# Mutations at the interface of a minibinder with LpoB

The target was penicillin-binding protein activator LpoB from Pseudomonadota.

Target sequence: MKLRLIALAGLCALATGCATNSPIVGGNVQYGDAKAVETVTNEFGSTDLQMMAEAMTRSMLQSRVITRAKERPLITVADVKNKTGEYIDTRAITNSIRTQLLKSGDVRFVTDIADMKAQTDELARQNQSGLYKKSTTAKMGRMVGAQYRLEGEITSIVKRTSDIKDVYYKLSMILTDIESGTIEWAEEKDIRKTSRR

Starting binder sequence: SEEELFEALLENYEEVMELFFKYLRREKKKQGGKPFDKDDLSFYSIAFIILFINEYNIMKDMGLLSEKNLKKLIKKFLEFYKEFKKIVS

Predicted structure:
Amino acid sequence: MKLRLIALAGLCALATGCATNSPIVGGNVQYGDAKAVETVTNEFGSTDLQMMAEAMTRSMLQSRVITRAKERPLITVADVKNKTGEYIDTRAITNSIRTQLLKSGDVRFVTDIADMKAQTDELARQNQSGLYKKSTTAKMGRMVGAQYRLEGEITSIVKRTSDIKDVYYKLSMILTDIESGTIEWAEEKDIRKTSRR
Amino acid sequence: SEEELFEALLENYEEVMELFFKYLRREKKKQGGKPFDKDDLSFYSIAFIILFINEYNIMKDMGLLSEKNLKKLIKKFLEFYKEFKKIVS
């Protein structure tokens, strides 16, 4: 009886909009300097970062932990974090990573374990369950069979002169063993963008 | 192509769900085949739904949820729901 009610309620919420995880402006949108947004357009900077993330993902797939796996590992893919003071379309970059993973056939993936735990805790709270106190990131990982967590982060430094804006982006990606916490692969790449006026 | 990417993502969902069901069957066996307690059942039911929500959101975010593809995804979800009920009952 309770299983059917919980599953049906969850399905109905899903069917009617999935609004629980979708803020109006997107998860990592920051209110920044509008002029900084104009200098680094979403279309221009995001495309370069997408291509770099794809290349770094191919590098990750060639790492020892992936190539020597007996079975296609299941990894969790965190949304790329924007740690800059400007808007970056990090969902497009995360989707480029996912596309590369799908094309390779070398791994299976789910979304980030921390996001799954947060969603589980929220639904448990709405459904009068004490379950939210029992959930952990490790328990979620074991339940879905997740072995590794892939994370990405973008940072930047912006320097201006009267005529030149010089933007230095860094994309960092790491692959972490969920059970041990060890970093199995890591890479950083830099892009320098220069614009006038 | 978009259709190839959707089918690859649907296959990925199927493989993830097989791992989830394998885990549930092991847990059920550990307790002698008895029904899960109320708290575990609630946790597993929520996880089952969250796995679908995440797959739906990925497909939607990648622009892959045509009317036809959404119908395929929902059909697959309902097949998994039947299997889930069988395991946890």

All structures and binding effects were model predictions, and experiments might show otherwise.

## Contacts around target M143 and L102

Round 1 changed the binder from Y to F at position 44, where the second helix rested against target M143. The variant was predicted to keep its affinity, and the starting design was retained. Phenylalanine still met M143, suggesting that the hydroxyl contributed little.

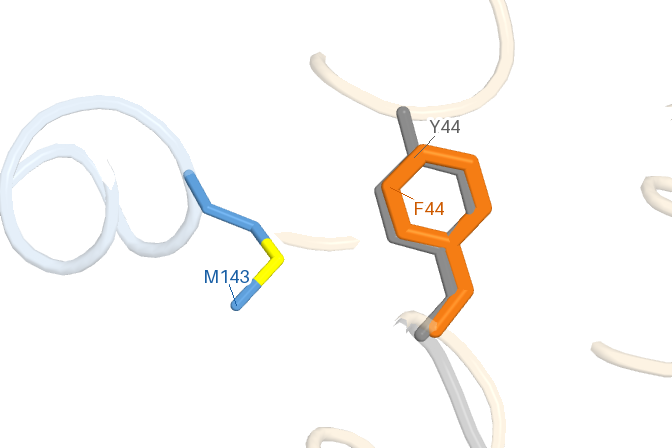
Y to F at position 44 beside target M143, with the old side chain gray, the new one orange and target residues blue. Dashes in these pictures mark polar contacts in a single prediction; the description keeps to bonds found in a majority of the models.

Round 2 combined L to G at position 9, in the first helix, with Y to K at position 56, in the second. Leucine had contacted target L102 and F109, and tyrosine target L14. Predicted binding improved, making this the best design so far. The binder shifted: glycine only grazed L102, lysine met target T16, and binder L5 and M62 reached target T99. The new seating may have helped, but neither mutation was tested alone.

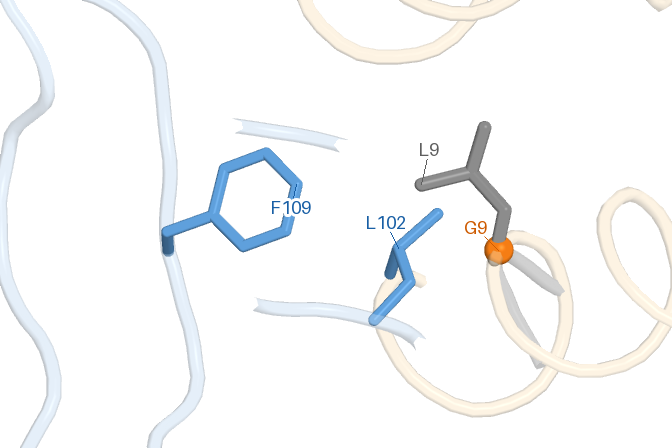
L to G at position 9, with target L102 and F109.

Round 3 made F to L at position 43, whose ring lay among target T120, L131, S135 and M143. According to the model, this likely had little effect on binding, and it was not kept. Leucine touched target L131, K139 and M143, apparently providing enough nonpolar surface without a ring.

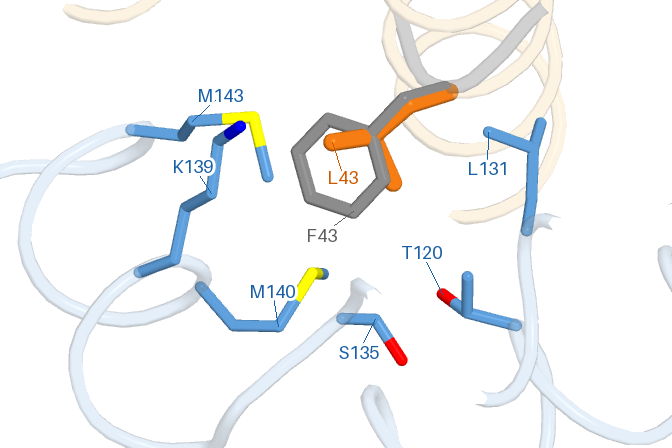
F to L at position 43, with target L131, K139 and M143.

Round 4 paired F to Y at position 43, in that same pocket, with N to E at position 12. Asparagine had touched target L102 and F109, hydrogen bonding to the latter's backbone. Computed affinity slipped, and the pair was dropped. Glutamate kept the backbone bond and tyrosine bonded to target D121 and S135, but binder L19, A47 and M62 lost nonpolar contacts. Those losses may have outweighed the polar gains.

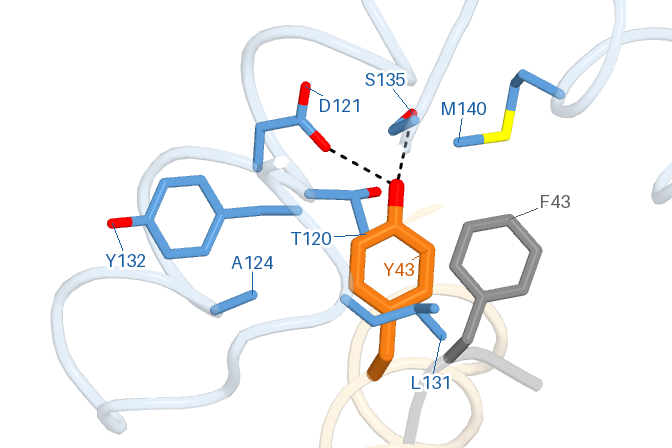
F to Y at position 43, with target D121, Y132 and S135.

Round 5 made A to F at position 47, where the second helix touched only target M143. The model indicated improved binding, and this became the best design so far. The ring reached target M116, M140, M143 and V144, probably filling a hydrophobic hollow that alanine had left open. Flexible methionine side chains often mold well around aromatic rings.

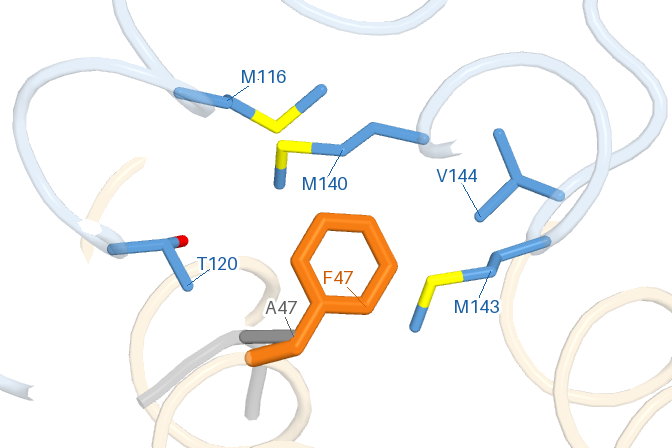
A to F at position 47, with target M116, M140, M143 and V144.

## The target's strands and the helix bearing T120

Round 6 introduced L to S at position 5 and V to T at position 16, both in the first helix. Leucine had covered target T99 and L102, and valine target L74 and V110. The pair was predicted to be strongly unfavorable and was discarded. In the shifted complex, serine scarcely reached L102 and threonine retained only V110. Both placed hydroxyls against largely nonpolar surface, a plausible cost.

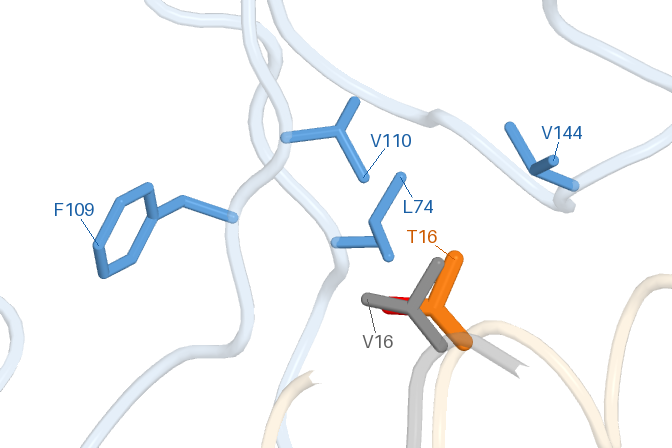
V to T at position 16, with target L74 and V110.

Round 7 made V to I at position 16, D to S at 37, D to E at 39 and I to L at 50. Valine had met target L74 and V110, loop position 37 had no steady partner, and position 39 touched target L131. Binder I50 had spanned target M116, Q119, T120 and L123. The variant lost predicted affinity and was set aside. The binder moved, position 16 lost L74, and position 50 traded M116 and L123 for target L14. Side-chain shape may have mattered even where hydrophobicity was conserved.

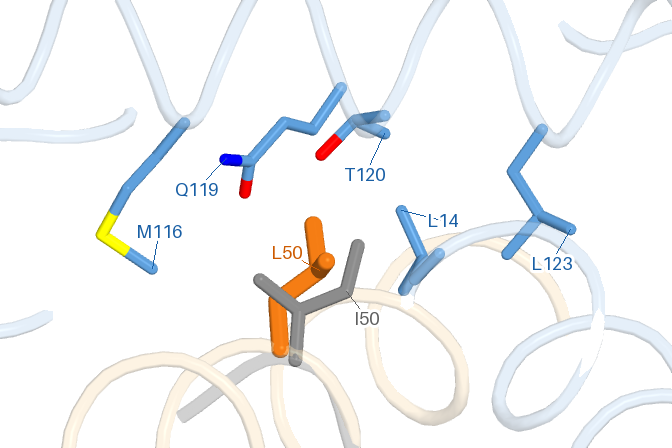
I to L at position 50, with target L14, M116, Q119, T120 and L123.

Round 8 combined S to E at position 45, I to L at 49, I to T at 50 and L to F at 73. Positions 45 and 73 had lacked steady partners, 49 touched target L8, and 50 lay along the target helix bearing T120. Modelled binding improved, giving a new best design so far. Glutamate met target R4, leucine added target L11, and threonine hydrogen bonded to T120, while position 73, in the third helix, stayed out of contact. Binder N54 also bonded to the backbone of target T111. Better polar pairing may have contributed, though no mutation was isolated.

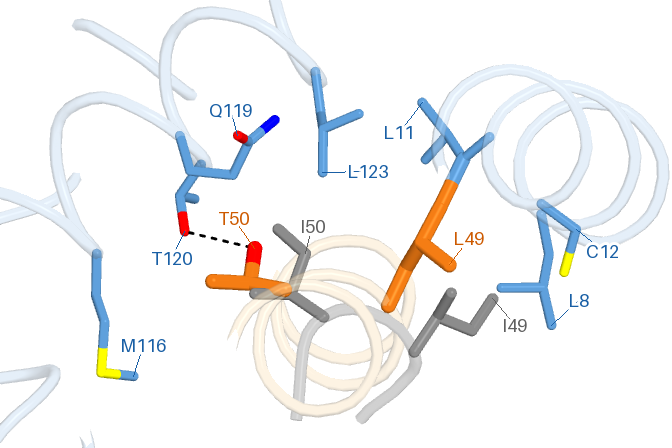
I to T at position 50 and I to L at 49, with target L8, L11, M116 and T120.

Round 9 made N to F at position 12, S to Q at 42, N to M at 54 and D to H at 61. The asparagines had bonded to the target backbone at F109 and T111, serine had grazed target R4 and L131, and aspartate had formed a salt bridge with target R98. By the model's account, binding likely diminished sharply, and the set was rejected. The binder repositioned, with phenylalanine at target L8, glutamine at L131, methionine around target M116 and histidine unpartnered. Losing the backbone bonds and salt bridge together probably cost more than the new packing returned.

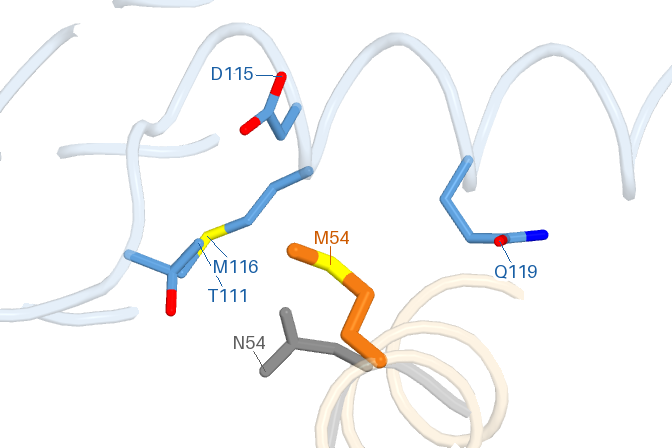
N to M at position 54, with the old binder overlaid on the new pose beside target T111, D115, M116 and Q119.

## The methionine patch and neighboring surfaces

Round 10 made F to Y at position 47, amid target M116, M140, M143 and V144. Predicted affinity was preserved, and phenylalanine stayed. Tyrosine held the same partners and bonded to the M140 backbone, while binder F43 lost some packing. The ring itself seemed to supply the benefit.

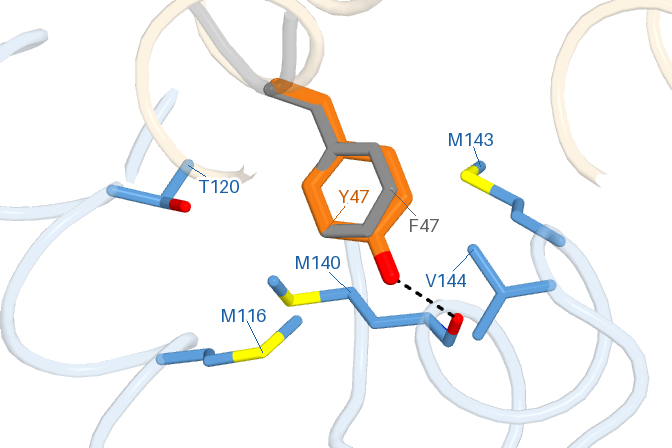
F to Y at position 47, with target M116, M140, M143 and V144.

Round 11 paired V to E at position 16, against target L74 and V110, with M to H at position 62, against target N95, R98, T99 and L102. The model indicated severely impaired binding, and neither was kept. The complex could not be placed reliably, so no contacts explained the result. Burying a charge at position 16 was one possible penalty.

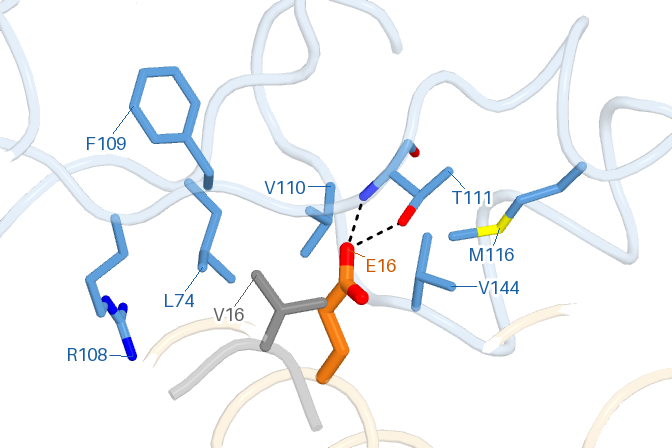
V to E at position 16, with target L74, R108 and V110.

Round 12 made Y to W at position 23 and D to E at 39. Tyrosine had leaned on target R142 and M143, while aspartate skimmed target L131 and K134. The pair was predicted to be neutral and was not adopted. Tryptophan kept M143, which perhaps sufficed, and glutamate remained peripheral.

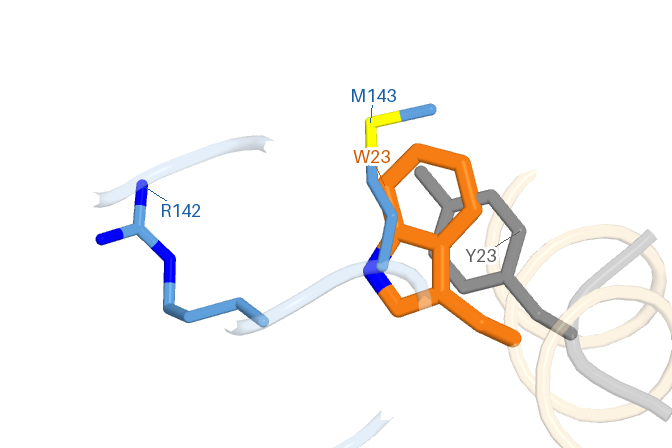
Y to W at position 23, with target R142 and M143.

Round 13 combined F to V at position 47, in the methionine patch, with L to I at 49, beside target L8 and L11. The variant lost computed affinity and was dropped. The binder shifted, isoleucine met target L5 and A9, and valine reached only target M143, as alanine had. This fitted a need for bulk at 47, although the second mutation may have contributed.

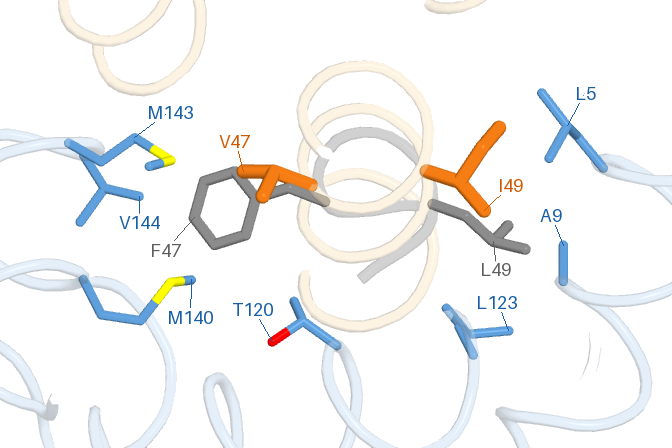
F to V at position 47 and L to I at 49, with target L5, A9, M140 and M143.

## Backbone contacts and the interface rim

Round 14 made D to E at position 39, E to F at 45, L to I at 49 and K to Y at 56. On the target, these positions had respectively skimmed L131 and K134, touched R4, covered L8 and L11, and bonded to the A15 backbone. Predicted binding persisted about unchanged, and the set was not kept. Glutamate met target L131 and K133, phenylalanine target L3 and A7, and isoleucine target L123, while tyrosine had no steady partner. A new salt bridge from binder D40 to K133 may have helped offset the losses.

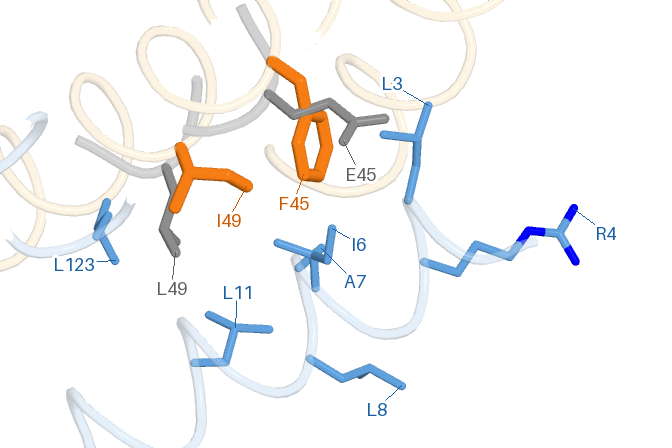
L to I at position 49 and E to F at 45, with target L3, R4, A7 and L123.

Round 15 paired N to S at position 54 with E to F at 55. Asparagine had touched target V110 and bonded to the target backbone at T111, whereas glutamate had no lasting contact. The model suggested essentially no effect on binding, and the best design so far stood. Serine lost the bond, but phenylalanine took over V110, possibly compensating.

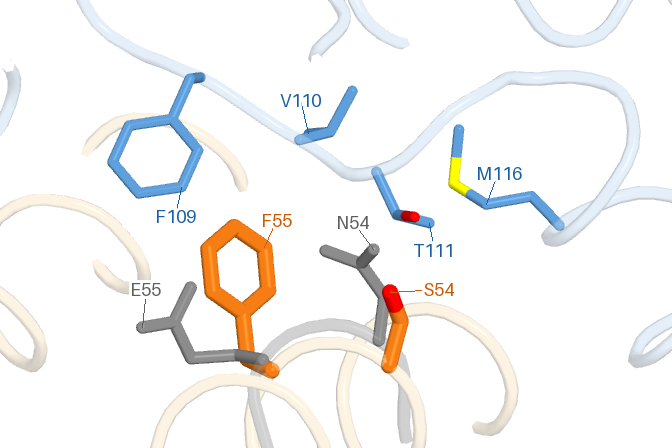
N to S at position 54 and E to F at 55, with target V110 and T111.

Round 16 made N to D at position 12, E to D at 15, L to F at 41 and I to F at 58. On the target, asparagine had bonded to the F109 backbone, glutamate paired with R72 and R108, leucine grazed R4, and isoleucine met R98, F109 and V110. Predicted affinity fell steeply, and all were discarded. Position 12 exchanged its backbone bond for a salt bridge to R72, 15 kept its bridges, 41 made no steady contact, and 58 lost V110. Binder L19 also left target L74 and R108. Added charge pairing apparently could not replace a close fit along the strands.

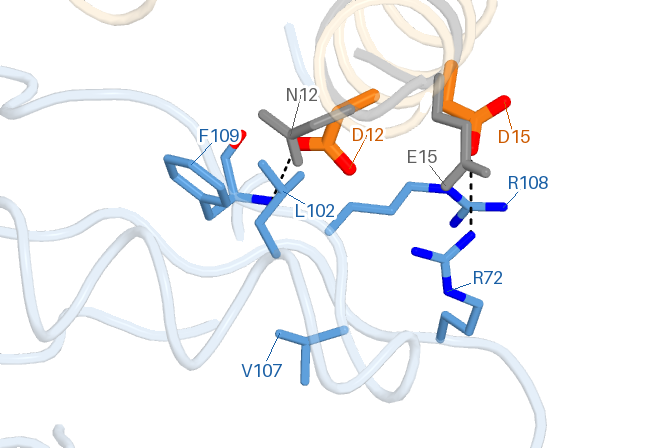
N to D at position 12 and E to D at 15, with target R72, R108 and F109.

Round 17 tested D to E at position 39 alone, where aspartate had brushed target L131 and K134. The model indicated unaltered binding, and aspartate was retained. Glutamate settled against L131 as binder F43 lost that contact, perhaps an even exchange.

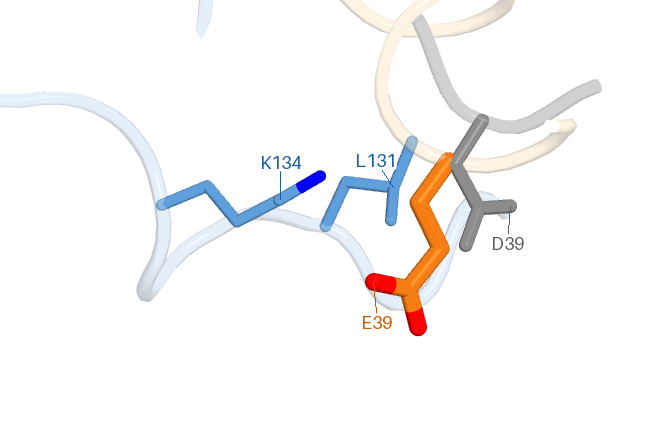
D to E at position 39, with target L131 and K134.

Round 18 combined V to I at position 16, L to I at 49, T to I at 50 and K to Y at 56. Valine had met target L74 and V110, and leucine target L8 and L11, while threonine and lysine had hydrogen bonded to target T120 and A15. The combination was predicted to be unfavorable and was dropped. The binder moved, both bonds disappeared, position 16 lost L74, and 49 only grazed target A7. Because the mutations at 49 and 56 had been tolerated in round 14, those at 16 and 50 were the likelier causes.

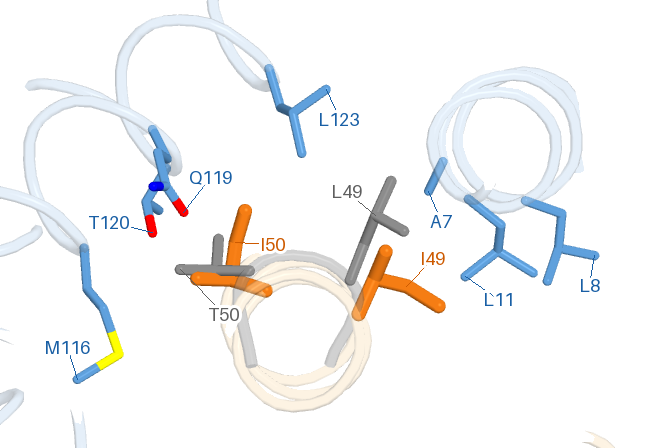
T to I at position 50 and L to I at 49, with target A7, M116, T120 and L123.

## The whole interface

The best design overall came from round 8 and was predicted to bind far better than the start. It carried G9 and K56 from round 2, F47 from round 5, and E45, L49, T50 and F73 from round 8.

Final binder sequence: SEEELFEAGLENYEEVMELFFKYLRREKKKQGGKPFDKDDLSFYEIFFLTLFINEKNIMKDMGLLSEKNLKKFIKKFLEFYKEFKKIVS

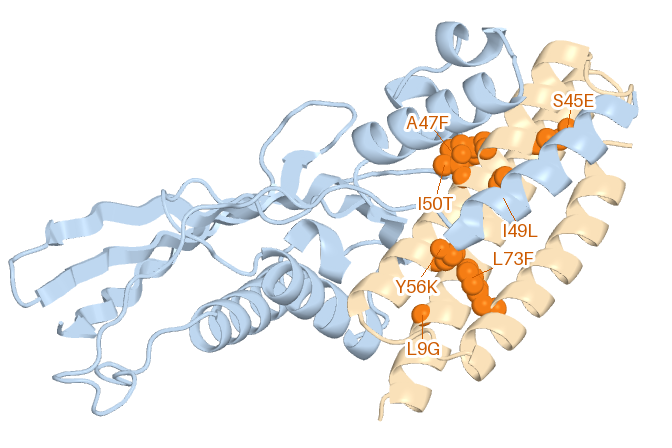
The final complex, with the target pale blue, the binder pale orange and side chains differing from the start as orange spheres.

The predictions most clearly favored an aromatic ring, F or Y, at binder position 47 against the target's methionine patch. Nearby, F or L served at 43 and Y or F at 44. Evidence from combined mutations favored threonine at 50 beside target T120, asparagine at 12 against the backbone of target F109, valine at 16 against target L74 and V110, and nonpolar residues at 5 and 62 over target L102. Acidic residues at 15 and 61 paired with target arginines, while positions 23, 39 and 45 tolerated the alternatives tried.

The predictions disfavored every combination that replaced binder N12 or V16, as well as the one that shrank F47. Extra hydrogen bonds or salt bridges brought no predicted gain when they came at the expense of nonpolar packing along the target's strands.